# Side-chain swaps in a nanobody designed against a Marinobacter DUF3846 protein

The target was a DUF3846 domain-containing protein from Marinobacter, possibly a single domain of it: MTNPERTAILIDPAKRTVTEVPYDGTSARFKELTGSERMEATPVINAGPGGRLDEEGFYIEGENLFEGYQYDDSILYDGDALFEHFSFFRFPLYPELVAGPVLIAGVDQDGKSCAPGITAADLQKHITWLGMSPA

The starting binder was a nanobody of 119 residues: QVQLQESGGGLVQSGGSLRLSCAASRNISGFEGFGWYRQAPGNQRELVASILSSGSTRYVDSVKGRFTISRDIAENTVYLQMNSLNPEDTAVYYCKGILLENLVVDMYWGKGTQVTVSS

In silico complex, binder last:
């Protein structure tokens, strides 16, 4: 019965904000919201508060910080952002440093974008905003 | 402090190959990632290839299939293997490293190495 809301969570490390935004599932809207040139998607994982990799490059699964969350959402991001942006964060849904704005969005059974299974407020509690050293 | 030093540039005929090296003064396994950039006269510096700490690599479309970024942790060096070179690849090539320490991201650049591809 419930139609998925056409929303996503925007994480903007330059503004240090986590907000729910209207999102139609298109790369054009993603680029408008984030200012990015490219869009890629990767599934969220349970990386825990610190996010870690072992010596072989596999993530080390972390403590589950989100009661009832199914880890079935996606991170929409720019694959070159680490080398092209100057704002950064870490959060428990991804094991590596994240650069620039991203969207968190769900995918319904028809493969369409829908609201993620986590709230912006809950997610914000576990984001680590990072600085950049002076040149 | 981190120092990055590129080498391996030079003059090569069209269709030829070069391997660029970026030697780091510090253990490269601790970096978030490395990127190779290039800048031709009159153009902005552009990212060409990158490698993340996970080993994941990315390339700009104009070099896919011809260039390969890699790293050798034991030699503390990042490489760019450039095959099937053409005159449009002529540029100064720069290595960039990205390091996260104490919640602060540091970016380091090498001085660049010239690659010239003759027709």
């Amino acid at each position: 019965m419930t139609n998925p809301e056409r929303t996503a969570i925007l994480i903007d490390p330059a503004k240090r904000t986590v907000t729910e935004v209207p999102y139609d599932g298109t790369s054009a809207r993603f680029k408008e919201l984030t200012g990015s040139e490219r869009m890629e998607a990767t599934p969220v994982i349970n990386a825990g508060p610190g996010g870690r990799l072992d010596e072989e490059g596999f993530y080390i699964e972390g403590e589950n910080l989100f009661e009832g969350y199914q880890y079935d959402d996606s991170i929409l991001y720019d694959g070159d952002a680490l080398f092209e942006h100057f704002s950064f964060f870490r959060f428990p849904l991804y094991p590596e440093l994240v650069a620039g704005p991203v969207l968190i969005a769900g995918v319904d059974q028809d493969g369409k974008s829908c609201a993620p299974g986590i709230t912006a407020a809950d997610l914000q509690k576990h984001i680590t905003w990072l600085g950049m050293s002076p040149a | 402090q981190v120092q990055l030093q590129e080498s391996g540039g030079g003059l090569v005929q069209s269709g030829g190959s070069l391997r660029l090296s970026c030697a780091a003064s510090r253990n490269i396994s601790g970096f978030e990632g490395f990127g190779w950039y290039r800048q031709a006269p009159g153009n902005q510096r552009e990212l060409v290839a990158s490698i993340l700490s996970s080993g994941s690599t990315r390339y700009v479309d104009s070099v896919k299939g011809r260039f390969t970024i890699s790293r050798d942790i034991a030699e503390n060096t990042v490489y760019l293997q450039m095959n099937s070179l053409n005159p449009e690849d002529t540029a100064v090539y720069y290595c960039k490293g990205i390091l996260l320490e104490n919640l602060v991201v540091d970016m380091y650049w090498g001085k660049g190495t010239q690659v010239t591809v003759s027709s």

All structures and binding effects described here were inferred by computation, and none was observed experimentally. Residues are numbered sequentially along each chain, without an antibody numbering scheme.

The site consisted mostly of target loops, together with a helical segment bearing L82 and F83. In the starting model, target F83 lay against binder L47, S50, L52 and I98, while its backbone accepted hydrogen bonds from binder Y37 and K96. The binder's CDR3 ran along target L130 to S133 and reached target F86, F88 and L97. Polar contacts linked CDR1 to target R90, and CDR2 to target E40, D80 and E96. Each variant was made from the best design up to that point, called the working design, and compared with it.

## M107N

The M107N form of the binder was predicted to grip the target less tightly. In CDR3, M107 had rested against target F86, F88 and M132, a wholly nonpolar group. The variant could not be placed on the target with confidence, so its contacts were unknown. A short, polar amide probably made a poor substitute for methionine in these surroundings.

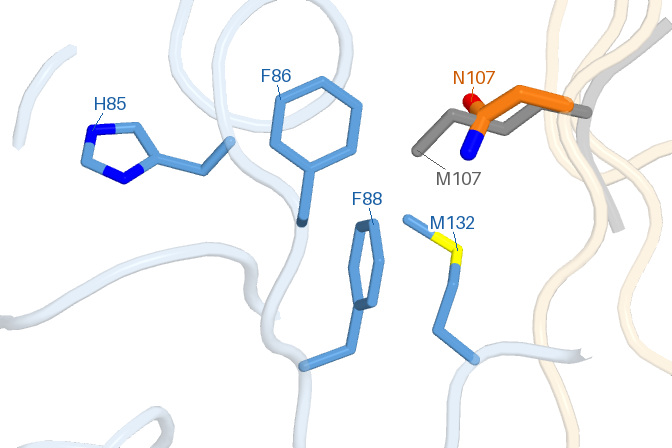
M107N near target F86, F88 and M132, with the old side chain in gray, the new one in orange and target residues in blue. The close-ups each come from a single predicted structure, whose polar contacts are dashed; the text counts only contacts that most of the models share.

## S50F

Predicted binding after S50F deteriorated. The small CDR2 serine had been in contact with target F83, and no reliable model of the complex emerged with phenylalanine in its place. Aromatic rings can pair favorably, but several binder side chains already surrounded F83, and there may have been no room for another ring.

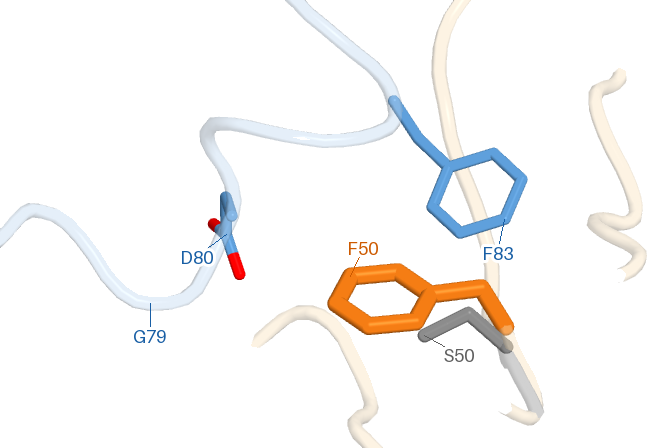
S50F beside target G79, D80 and F83.

## I51L and R58F

Carrying I51L and R58F in CDR2, the binder formed a weaker computed interaction than the working design. I51 had only grazed target F83. R58 had formed salt bridges with target E40 and D80 and had lain against target G79, hydrogen bonding to its backbone, despite the nearby positive charge of target R38. The variant's position on the target was uncertain. Phenylalanine could supply none of the arginine's polar bonds, which made R58F the likelier cause, although the swaps were not separated.

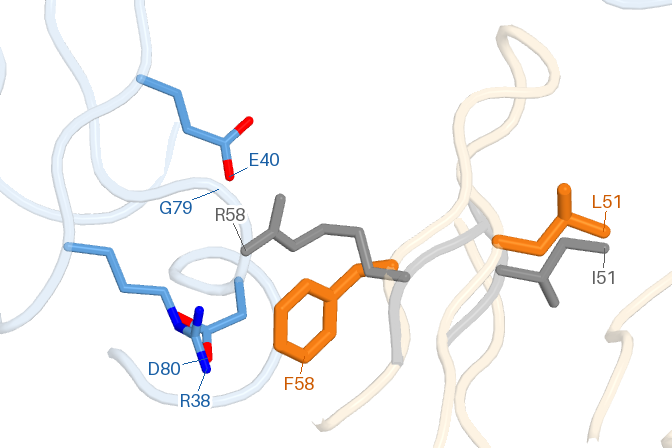
R58F and I51L, shown with target R38, E40, G79 and D80.

## R58K and L103F

In the variant with R58K and L103F, modelled recognition of the target was poorer. Lysine kept the positive charge facing target E40 and D80, but lacked arginine's broad, hydrogen-bonding guanidinium group. In CDR3, L103 had touched target L130 and paired through its backbone with target G131, an arrangement that a bulkier ring might disturb. No dependable placement was obtained, and either swap or both could have been responsible.

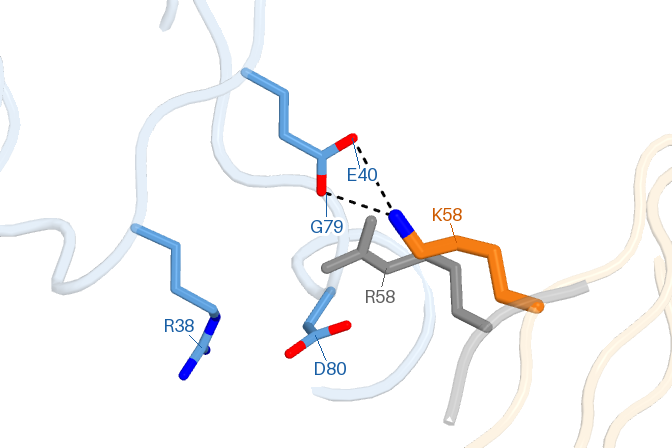
R58K near target R38, E40, G79 and D80.

## M107P

Once M107P was made, the predicted interaction was undermined, and the binding geometry again remained unresolved. Proline is nonpolar, but its compact ring probably could not reach target F86, F88 and M132 as methionine had. It also restricts the backbone and removes an amide hydrogen, which may have distorted CDR3. The starting sequence remained the working design.

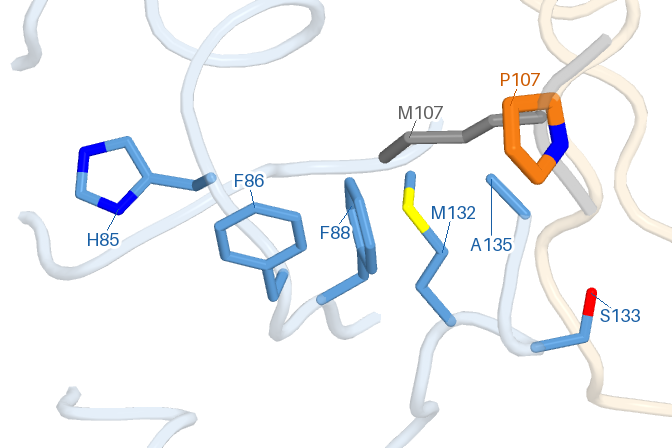
M107P with target F86, F88, M132 and S133.

## L52R

L52R amounted to a large predicted improvement. The CDR2 leucine had been one of several side chains against target F83. Arginine instead lay along target L82, formed a salt bridge with target E96 and hydrogen bonded to the backbone of target L97. Its long aliphatic stem and charged tip appeared well suited to a spot where nonpolar surface bordered an acidic residue. The swap was carried into the working design.

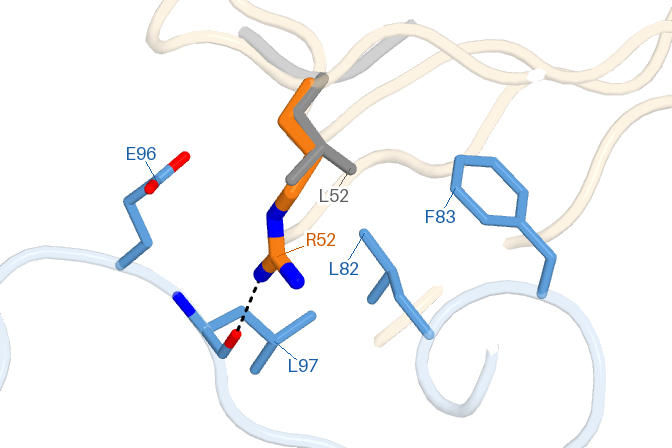
L52R among target L82, F83, E96 and L97.

## V105F

The V105F form was expected to hold the target far less tightly. In CDR3, V105 had sat against target F88 and L97 while its backbone hydrogen bonded to target G131 and S133. Phenylalanine touched target F86 and F88, but the L97 contact and the backbone bonds disappeared. Binder L103 also lost its backbone bond to target G131, and binder V104 left target M132 and S133.

Binder E32 picked up a contact with target L82 and regained a salt bridge with target R90, seen in the starting model, but these did not compensate. The ring seemed to have pried CDR3 away from the target backbone.

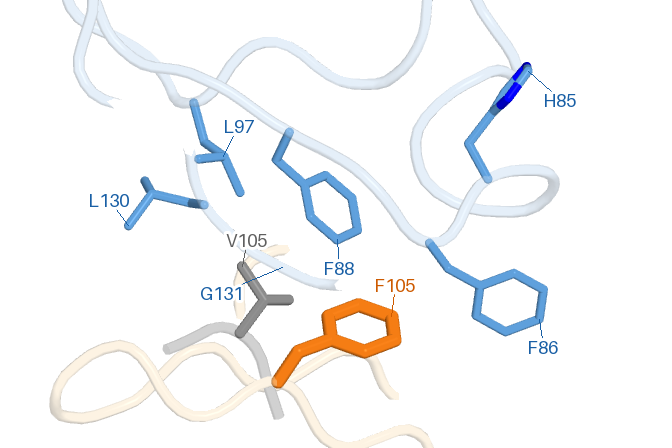
V105F with target F86, F88, L97, L130 and G131.

## M107L

Computed binding after M107L improved, and the swap joined the working design. Leucine kept methionine's contacts with target F86 and M132 but no longer reached target F88, so the contacts alone did not explain the gain. Unlike asparagine or proline, leucine preserved both a sizeable nonpolar side chain and an ordinary backbone. Being less flexible than methionine, it may also have given up less freedom on binding.

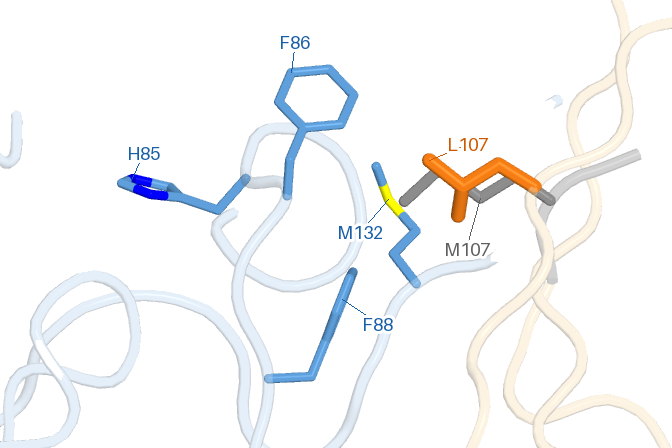
M107L beside target F86, F88 and M132.

## E32D and V104I

With E32D and V104I, the binder's predicted interaction was stronger than that of the working design. In CDR1, the shorter aspartate touched target L97 as glutamate had. In CDR3, isoleucine retained valine's contacts with target M132 and S133 and added one with target G131. It may have covered this stretch more fully while keeping the beta-branched shape that favors an extended backbone. Neither swap was tested alone, so the gain belonged to the pair, and both were carried forward.

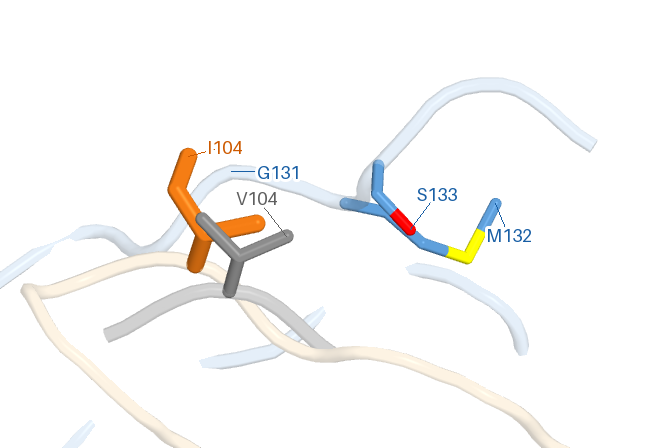
V104I along target G131, M132 and S133.

## L100F

In the L100F variant, predicted recognition was much poorer. In the working design, L100 of CDR3 lay against target R90 and L130. Phenylalanine kept these contacts and also reached target L97, but binder L103 lost its backbone bond to target G131, and binder I104 lost touch with target G131 and M132. The ring may have been too bulky to fit without straining the loop.

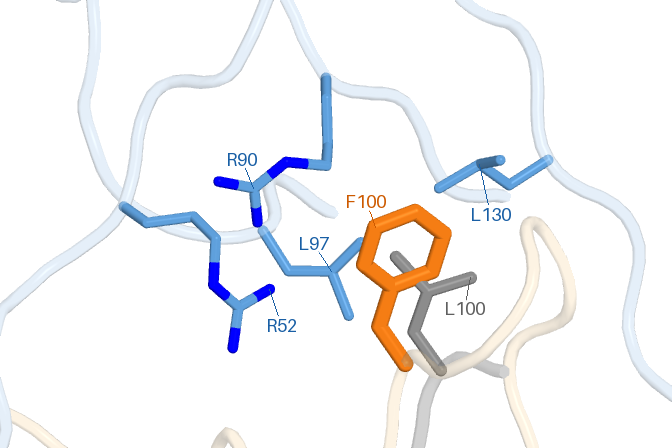
L100F near target R90, L97 and L130.

## S50N and S54T

Once S50N and S54T were introduced into CDR2, the modelled interaction weakened. N50 stayed against target F83 and added a hydrogen bond to target D80. T54 touched target L53 and E96, but the backbone hydrogen bond from S54 to target E96 was gone, as was the bond from binder S53 to the same glutamate. Those losses plausibly outweighed the new contacts, though the cost could not be assigned to either swap.

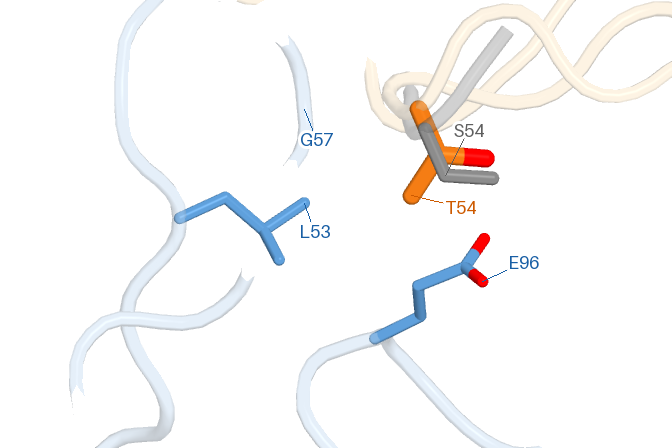
S54T with target L53, G57 and E96.

## L100Y

L100Y proved a large predicted setback. Like phenylalanine, tyrosine kept leucine's contacts with target R90 and L130 and added target L97. This time no losses appeared elsewhere, so the contacts did not account for the result. The two aromatic variants together suggested that the position tolerated a ring poorly, and that the lost CDR3 contacts in L100F were not the whole explanation.

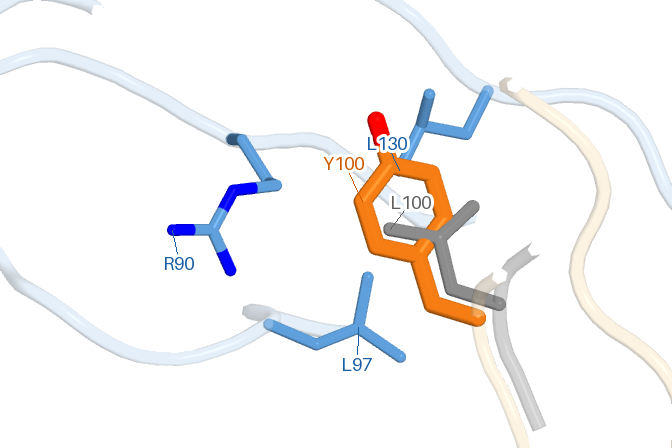
L100Y near target R90, L97 and L130.

## R58N

The R58N form was computed to grip the target much less tightly. Asparagine made a hydrogen bond to target D80, but arginine's salt bridges with target E40 and D80 and its contacts with target G79 were lost. Removing the positive charge near target R38 evidently did not offset this. The isolated swap pointed to a need for a long, charged side chain, in keeping with the earlier paired variants that replaced R58.

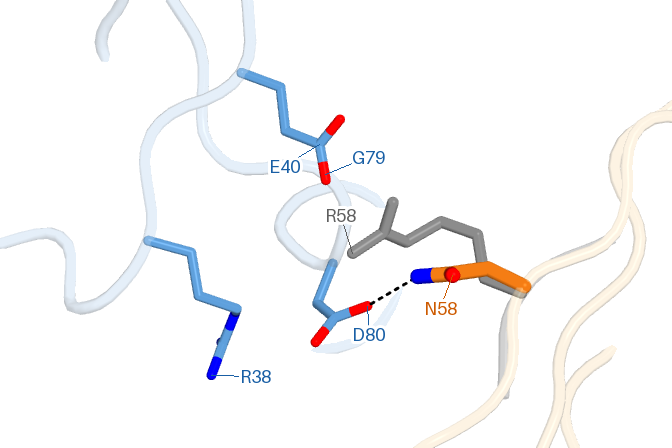
R58N with target R38, E40, G79 and D80.

## F34L

Predicted binding after F34L remained comparable, and the working design was left unchanged. Phenylalanine and leucine at this CDR1 position each made only glancing contact with target F83. The ring therefore seemed to contribute little to the interface that a smaller nonpolar side chain could not.

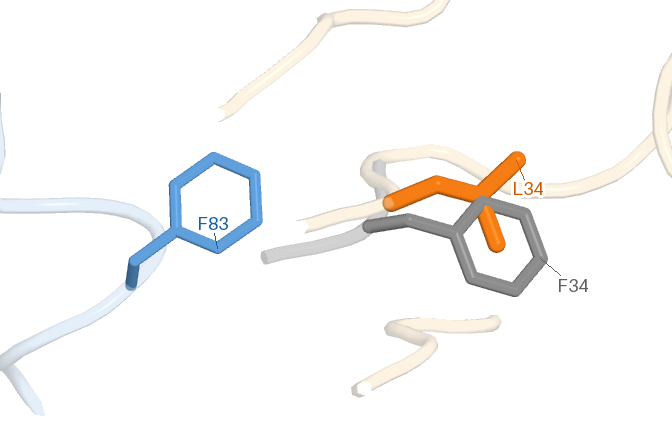
F34L near target F83.

## D32M

Carrying D32M, the binder was predicted to interact more weakly than the working design. Methionine kept aspartate's contact with target L97 and reached target F58. However, binder S53 and S54 lost their hydrogen bonds to target E96, and binder L100 drew away from target R90. The longer, uncharged CDR1 side chain may have displaced the neighboring loops, and the swap was not kept.

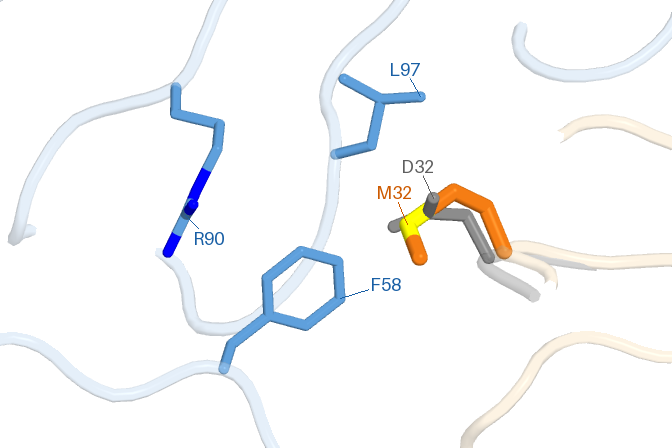
D32M with target F58, R90 and L97.

## The final design

The best design combined E32D, L52R, V104I and M107L. It was predicted to bind far better than the starting nanobody, and its interface was modelled with confidence.

Its sequence was: QVQLQESGGGLVQSGGSLRLSCAASRNISGFDGFGWYRQAPGNQRELVASIRSSGSTRYVDSVKGRFTISRDIAENTVYLQMNSLNPEDTAVYYCKGILLENLIVDLYWGKGTQVTVSS

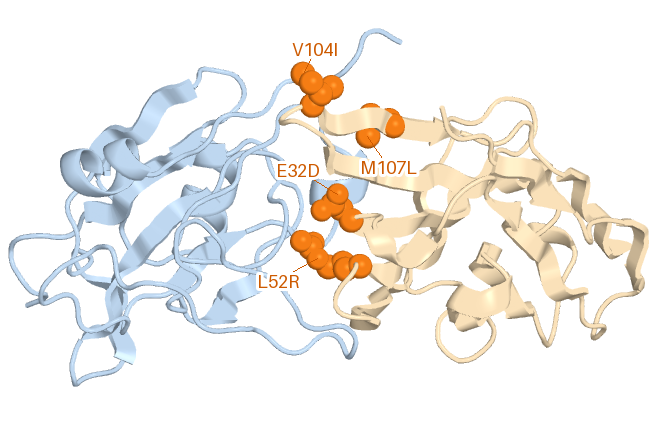
The final complex, with the target in pale blue, the binder in pale orange and the side chains that differ from the start as orange spheres.

## What the target wants from a binder

The predictions favored arginine at two binder positions in CDR2: R52 for target L82, E96 and L97, and R58 for target E40, G79 and D80. They also favored keeping the small serines at 50, 53 and 54, the first against target F83 and the others hydrogen bonded to target E96. Binder Y37, L47, K96 and I98 completed the surface around target F83, and binder D106 bonded to target S133, but none of these was varied.

In CDR3, the preferred side chains were aliphatic and moderate in size: L100, L103, I104, V105 and L107. In the final model they covered target F86, F88 and L130 to S133, while L103 and V105 paired with the target backbone. Aspartate at binder position 32 was supported only alongside I104, and position 34 accepted either phenylalanine or leucine.

The models argued against aromatic rings at binder positions 50, 100 and 105, asparagine or proline at 107, methionine at 32, and the loss of R58. Added contacts were generally a poor trade when they cost the backbone pairing of CDR3 or the hydrogen bonds to target E96.